Reshaping a minibinder against a Tox-PL-2 domain

The target is a Tox-PL-2 domain-containing protein from Cyanophyceae, possibly just one domain of it: MSSNDPVFPEVVRIASGFGIFDCIPCARAIKEFLVERGVQGKHIKLDTGSQDPLYGRIYDDSVGELISTTGHHEAVVVEIEGEEIVVDNIHPEGILRSVWMQNLYSPILEVGRKFQITEQMF

Our starting binder is this 86-residue miniprotein: QVPFRFYNPDEKPPNYKDITKKIKRIAKAGKWLNVLIVLKDSKGNVAFIDVFVENPGKKLSKEELKEKLLKEAKEALKEFKKEFLQ

Predicted starting complex, target first:
């Protein structure tokens, strides 16, 4: 997808309509729109592997906020000019996937665990 | 009254006389503000001190709010040290 494609501005508008704990409906809405327009992407799900009150947390350091208390977060990836751009309810204007991953923190990282990541092409 | 957790529920606590790292993280958590303090010993065992403070709603400056959070975190750390270091 080109950065000049009008599809991406609509993705931004859709994602901007969701709150900080609305990752699932946000990802769903973006995916449904992209599928309707015949645009391919990835649905990414990220988990801490625990719903413990401590280890079930995900923080996004770029906004200084706790963004999950269930250990679960979701986003959509689209390719724009050869780069993987992530859009979620926290970053509706999109960010590089590598930056998105660097922003995410969970207490699990302090004990040598890593995020469990799955992706589904669509 | 401020709840806190001393260490990972599934892990061995650190040697509190051998803390080599202390990391402090401040974040907004809905209507709460959160300070998470991570204490690590030289072997990599960790404890967490987890403090939530209700956001006073409005009229503290960013600096006043930060000072309040740091004060609450310091008090939690003192309780932790009292229980575990003597």
């Amino acid at each position: 997808m080109s950065s000049n494609d009008p599809v991406f501005p609509e993705v931004v508008r859709i994602a901007s309509g969701f709150g900080i704990f609305d990752c699932i409906p946000c990802a769903r809405a973006i995916k449904e729109f992209l599928v309707e327009r015949g645009v391919q992407g990835k649905h990414i799900k990220l988990d801490t592997g625990s719903q413990d009150p401590l280890y079930g947390r995900i923080y996004d350091d770029s906004v200084g906020e706790l963004i999950s208390t269930t250990g679960h977060h979701e986003a959509v990836v689209v390719e724009i000019e050869g780069e993987e751009i992530v859009v979620d309810n926290i970053h509706p204007e999109g960010i590089l996937r590598s930056v998105w991953m660097q922003n995410l923190y969970s207490p699990i990282l302090e004990v040598g665990r890593k995020f469990q990541i799955t992706e589904q092409m669509f | 009254q401020v709840p806190f957790r001393f260490y990972n529920p599934d892990e061995k606590p650190p040697n509190y006389k051998d803390i080599t790292k202390k990391i402090k993280r401040i974040a907004k958590a809905g209507k709460w503000l959160n300070v998470l303090i991570v204490l690590k010993d030289s072997k990599g065992n960790v404890a967490f001190i987890d403090v939530f403070v209700e956001n006073p709603g409005k009229k503290l400056s960013k600096e006043e709010l930060k000072e309040k959070l740091l004060k609450e975190a310091k008090e939690a750390l003192k309780e932790f040290k009292k229980e575990f270091l003597q």

The site on the target includes strand residues Y59, G64, E65 and L66, loop residues L54, Y55, R57, D61 and Y105, and P107, E110 and V111 in a helical stretch. The binder meets it mainly with its strands. All structures and outcomes here are computed, so every statement about binding is a prediction from a modeled interface, with no measurement behind it. Each round is compared with the baseline, the best design so far.

We begin with L to K at position 36, in the binder's third strand, where the leucine grazes target L54, Y59, Y105 and P107. The predicted effect is strongly negative. The variant finds no reliable placement on the target, probably because a charge is hard to accommodate among these largely nonpolar side chains.

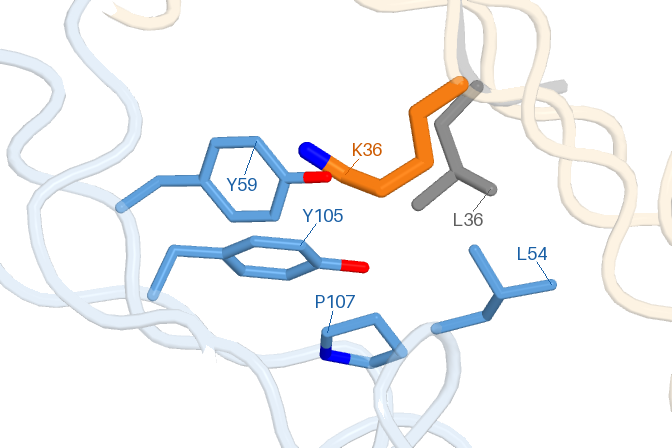
L to K at position 36 beside target L54, Y59, Y105 and P107, with the old side chain gray, the new one orange and target residues blue. Each close-up shows one of several predicted models, with close polar atoms joined by dashes; the text follows the consensus of the predictions, so the two can differ.

Next come I to S at position 23, in the second strand, and W to Y at position 32, in the third. The isoleucine brushes target E110, and the tryptophan has no lasting target contact. This pair ranks far lower, and its docking is uncertain. Such sparse contacts do not explain the drop, and we cannot separate the replacements.

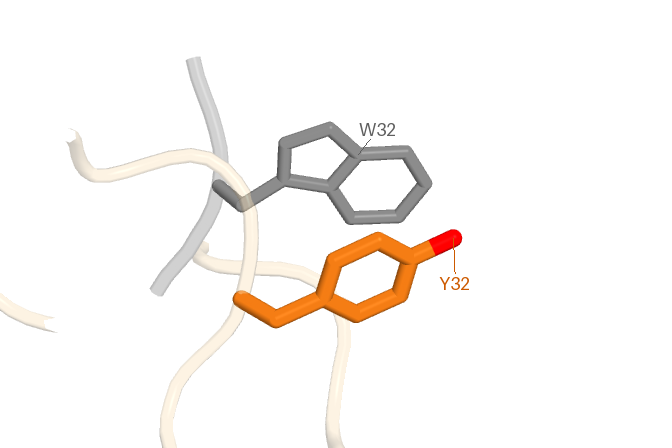
W to Y at position 32, overlaid on the earlier design's pose, with no target residue near enough to draw.

Round three takes R to W at position 25 and K to R at position 28, both in the second strand. R25 forms a salt bridge with target D61 and rests against Y105. K28 lies against target E65 and makes backbone-to-backbone hydrogen bonds with G64 and L66. Predicted binding is essentially unchanged. W25 has no steady partner, while R28 keeps its predecessor's contacts and adds a salt bridge with E65. Binder F52 leaves target R57, but binder K22 and K40 make new polar links to E110, and K24 meets Y105. These gains may offset the losses.

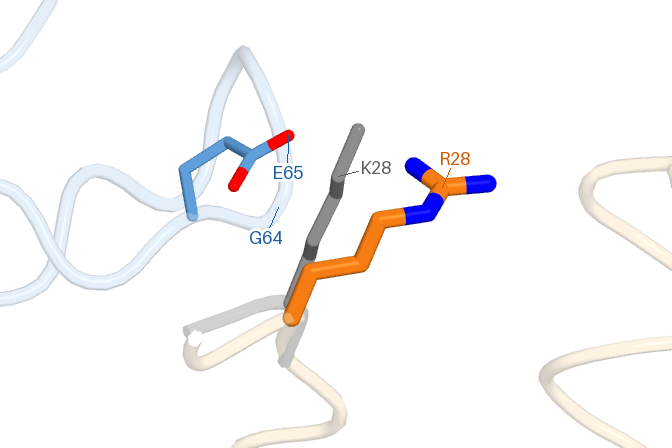
K to R at position 28, with target G64 and E65.

Now we take K to R at position 28 alone, again replacing the lysine that lies along target G64, E65 and L66. The design ranks about level with the baseline. Arginine keeps the same contacts, this time without the salt bridge. That makes sense if the position works mainly through its backbone, which both residues supply equally.

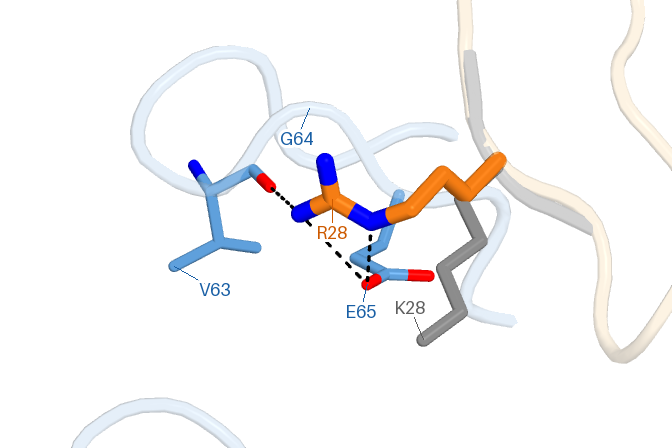
K to R at position 28, with target V63, G64 and E65.

Round five combines L to Y at position 36 with F to L at position 48. L36 lightly touches its nonpolar neighbors, while F48, in the fourth strand, sits against target L54, Y55, P107 and E110. The pair is predicted to impair binding severely. Y36 settles against Y59 and Y105, but L48 retains only L54 and Y55. New contacts elsewhere, including a salt bridge from binder R5 to target D52, do not compensate. Losing the ring's reach is a plausible cause, though the bulkier Y36 could also be responsible.

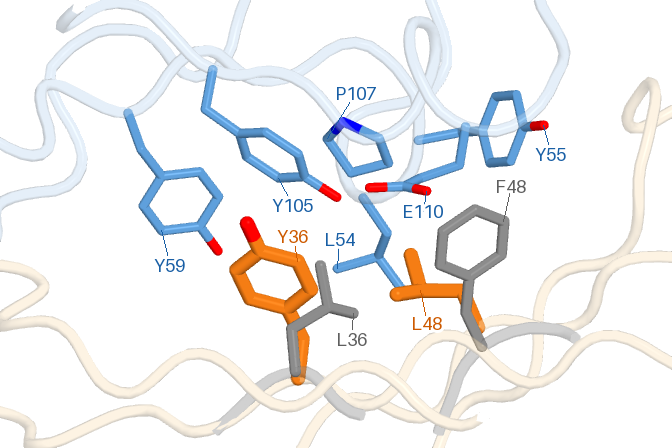
F to L at position 48 and L to Y at position 36, with target L54, Y55, Y59, Y105, P107 and E110.

We move to the first strand for R to N at position 5, where the baseline's arginine has no consistent target contact. Here the predicted effect is positive, and this becomes the baseline. N5 nestles against target L54. A shorter, uncharged side chain may fit beside that leucine more easily than a long, charged one.

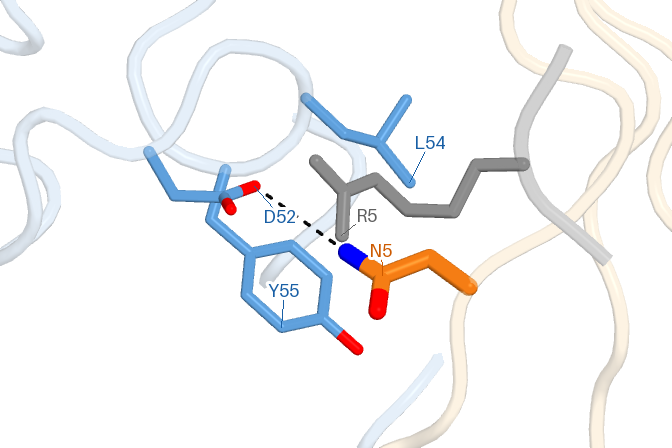
R to N at position 5 near target D52, L54 and Y55, with the old binder overlaid on the new pose.

Round seven brings D to K at position 18, in a loop, and I to K at position 23. Neither old residue holds a steady target contact in this baseline. The variant ranks higher, so both lysines are carried forward with N5. K18 still has no partner, and K23 just reaches target E110. Added positive charge may suit a site with several acidic residues, but neither replacement can take the credit alone.

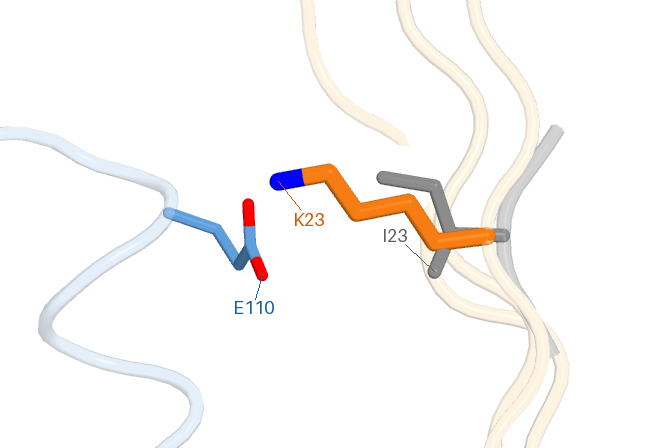
I to K at position 23, with target E110.

Then we have A to F at position 29, in the second strand, where alanine touches target L66. The predicted effect is neutral. The ring extends to target F21 and T69 as well, and binder L36 meets Y59, while binder K40 loses its close fit against E110. There seems to be room here, but filling it brings no net gain.

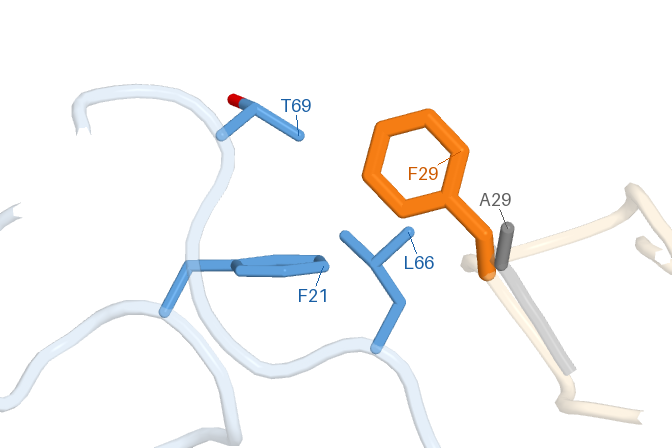
A to F at position 29, with target F21, L66 and T69.

Round nine pairs K to M at position 22, in the second strand, with N to V at position 45, in the fourth. Neither original residue engages the target steadily. The design ranks lower. M22 remains without a partner, and V45 now lies against target E110 and V111. Meanwhile binder N5 loses L54, Y7 loses V111, and K40 no longer presses against E110. The new contacts may come at the expense of more useful ones.

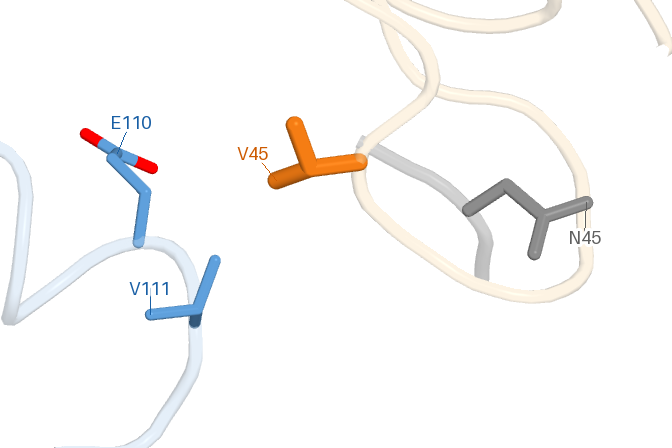
N to V at position 45, with target E110 and V111.

We return to A to F at position 29, now with K to E at position 74 in the binder's helix. The alanine contacts target L66, and the lysine has no regular target partner. The ranking hardly moves. F29 again reaches F21, L66 and T69, and E74 makes no steady contact. Since F29 alone is also neutral, this charge reversal appears to matter little.

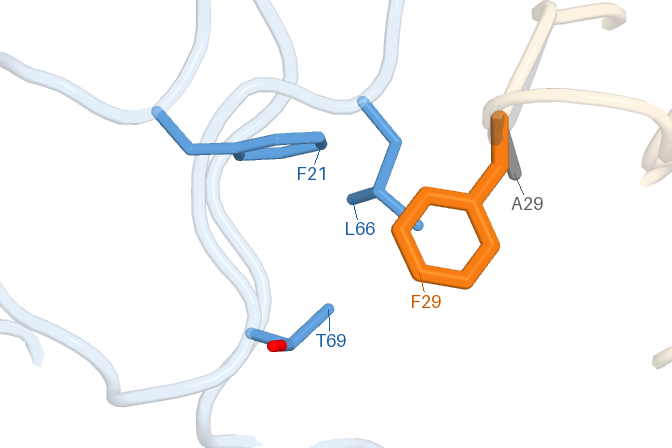
A to F at position 29, with target F21, L66 and T69.

Round eleven joins A to V at position 27 with F to H at position 52. A27, in the second strand, fits against target Y59 and E65, and F52, in the fourth, lies against R57. Together they are predicted to impair binding greatly. V27 adds contact with G64, while H52 only skims R57. Binder P9 gains Y55, but N5, Y7 and K40 lose their snug contacts with L54, V111 and E110, respectively. Valine may crowd the paired strands, or histidine may be a poorer surface for arginine to lie on; the round cannot tell us which.

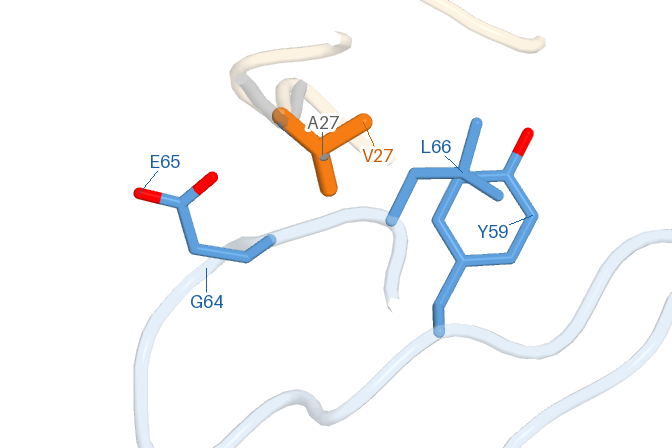
A to V at position 27, with target Y59, G64, E65 and L66.

Next is N to L at position 8, in a loop. This asparagine hydrogen-bonds to target Y55 in the starting design but has no stable contact in the current baseline. The variant ranks far lower and cannot be docked with confidence. The contacts offer no explanation, though asparagine often supports loop shapes that leucine does not.

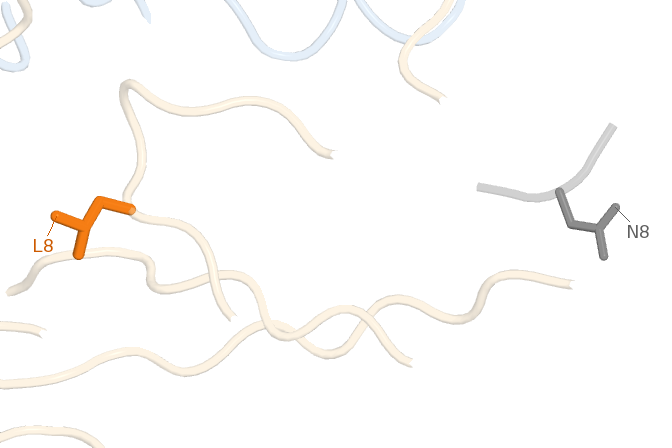
N to L at position 8, overlaid on the earlier design's pose, with no target residue near enough to draw.

Round thirteen makes N to Q at position 5 and F to W at position 48. N5 touches target L54, and F48 now spans L54, Y55, P107, E110 and V111. Predicted binding stays about where it was. Both new residues keep those partners, and binder L36 gains Y59. Preserving an amide at one position and a broad aromatic face at the other seems sufficient.

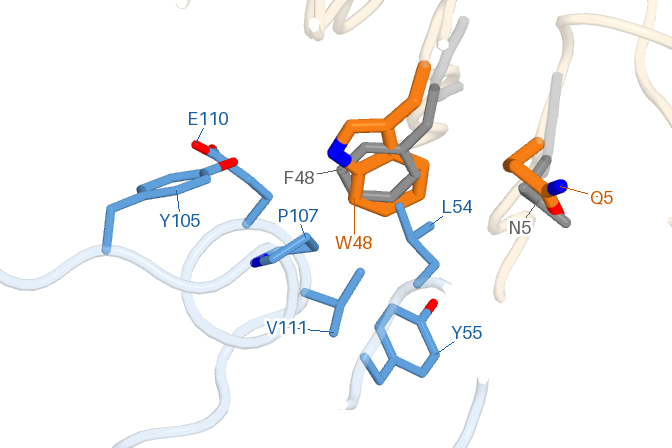
F to W at position 48 and N to Q at position 5, with target L54, Y55, Y105, P107, E110 and V111.

Now consider A to H at position 29, replacing the alanine beside target L66. This ranks much the same as the baseline. Histidine reaches F21, L66 and T69 and hydrogen-bonds to the L66 backbone. Binder Y7, L36 and F52 also gain contacts, while F48 loses V111. As with phenylalanine, a richer set of contacts need not mean stronger predicted binding.

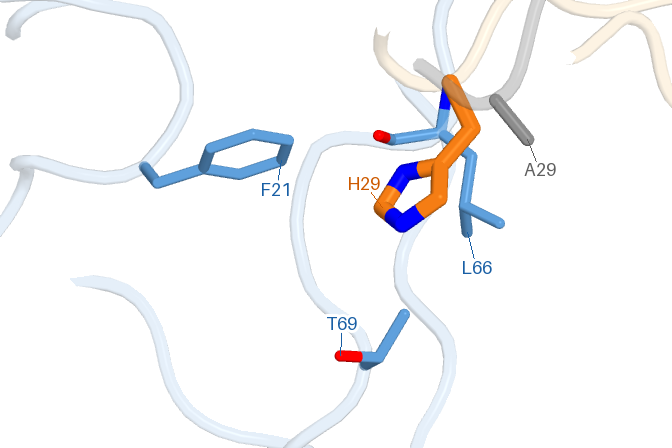
A to H at position 29, with target F21, L66 and T69.

Round fifteen applies K to A at position 23 and R to K at position 25. K23 is in slight contact with target E110, and R25 lies against Y59 and Y105 while forming its salt bridge with D61. The predicted effect is negative. A23 loses touch with the target, whereas K25 keeps all of arginine's partners. The cost could come from the missing charge near E110, or from lysine fitting the tyrosines less well than arginine's flat tip.

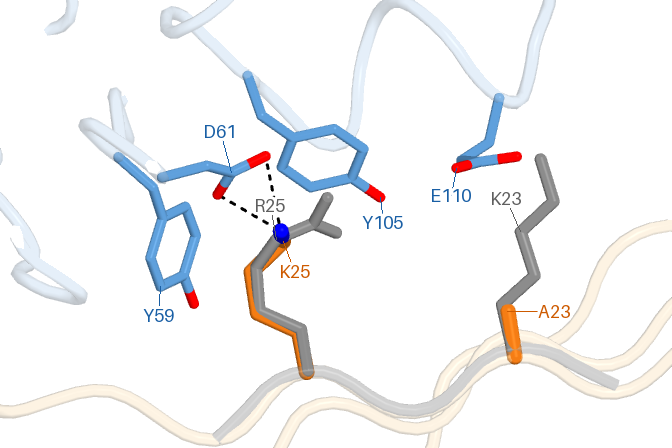
R to K at position 25 and K to A at position 23, with target Y59, D61, Y105 and E110.

In the fourth strand we try V to I at position 46, where valine rests on target V111. There is no appreciable change in rank. I46 only brushes E110, binder F48 loses V111, and binder K40 loses its contact and salt bridge with E110. Those interactions may be individually less important than they look.

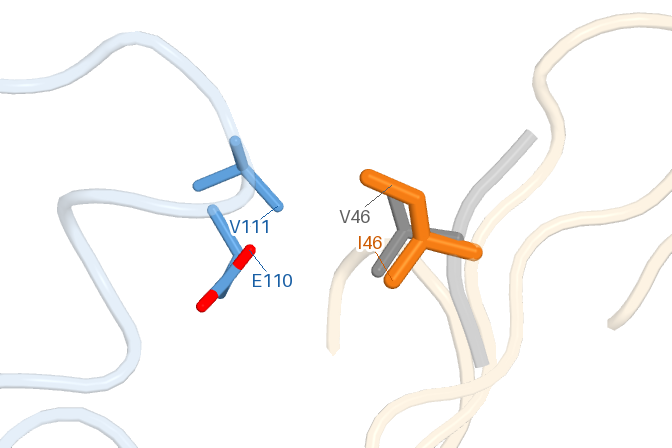
V to I at position 46, with target E110 and V111.

Round seventeen is R to A at position 25, replacing the arginine that contacts target Y59, Y105 and D61. The variant ranks far lower. Alanine keeps only a glancing touch on Y59, although binder A27 gains L66 and L36 gains L54. Since tryptophan is tolerated here alongside R28, the salt bridge alone is unlikely to explain this; side-chain bulk may matter too.

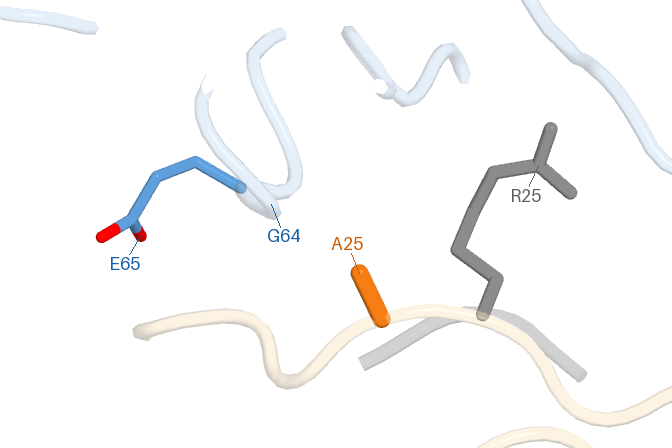
R to A at position 25, with target G64 and E65 and the old binder overlaid on the new pose.

The best design overall is the one from round seven, carrying R to N at position 5, D to K at position 18 and I to K at position 23. It ranks higher than the start, and its interface is predicted with confidence: QVPFNFYNPDEKPPNYKKITKKKKRIAKAGKWLNVLIVLKDSKGNVAFIDVFVENPGKKLSKEELKEKLLKEAKEALKEFKKEFLQ

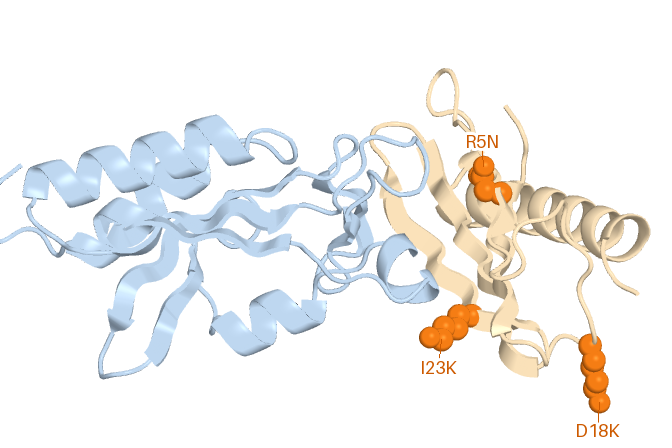
The final complex, with the target pale blue, the binder pale orange and side chains that differ from the start as orange spheres.

So what does this target want? The predictions favor a binder strand that pairs with target G64 and L66 through the backbone at position 28, where lysine or arginine serves. They favor keeping binder R25 against target Y59, Y105 and D61, and a large aromatic at position 48 across L54, Y55, P107, E110 and V111. A neutral amide at position 5 suits target L54, and the lysines at 18 and 23 are favored as a pair.

Around these, the modeled interface uses binder N34 to hydrogen-bond with target Y59, D50 to pair with R57, V38 and K40 to meet E110, and Y7 and V46 to cover V111. Keeping binder A27 small and F52 as phenylalanine is prudent, although they are only tested together. The predictions argue against lysine at position 36, alanine at 25 and leucine at 8, and they give no reward for a larger side chain at 29.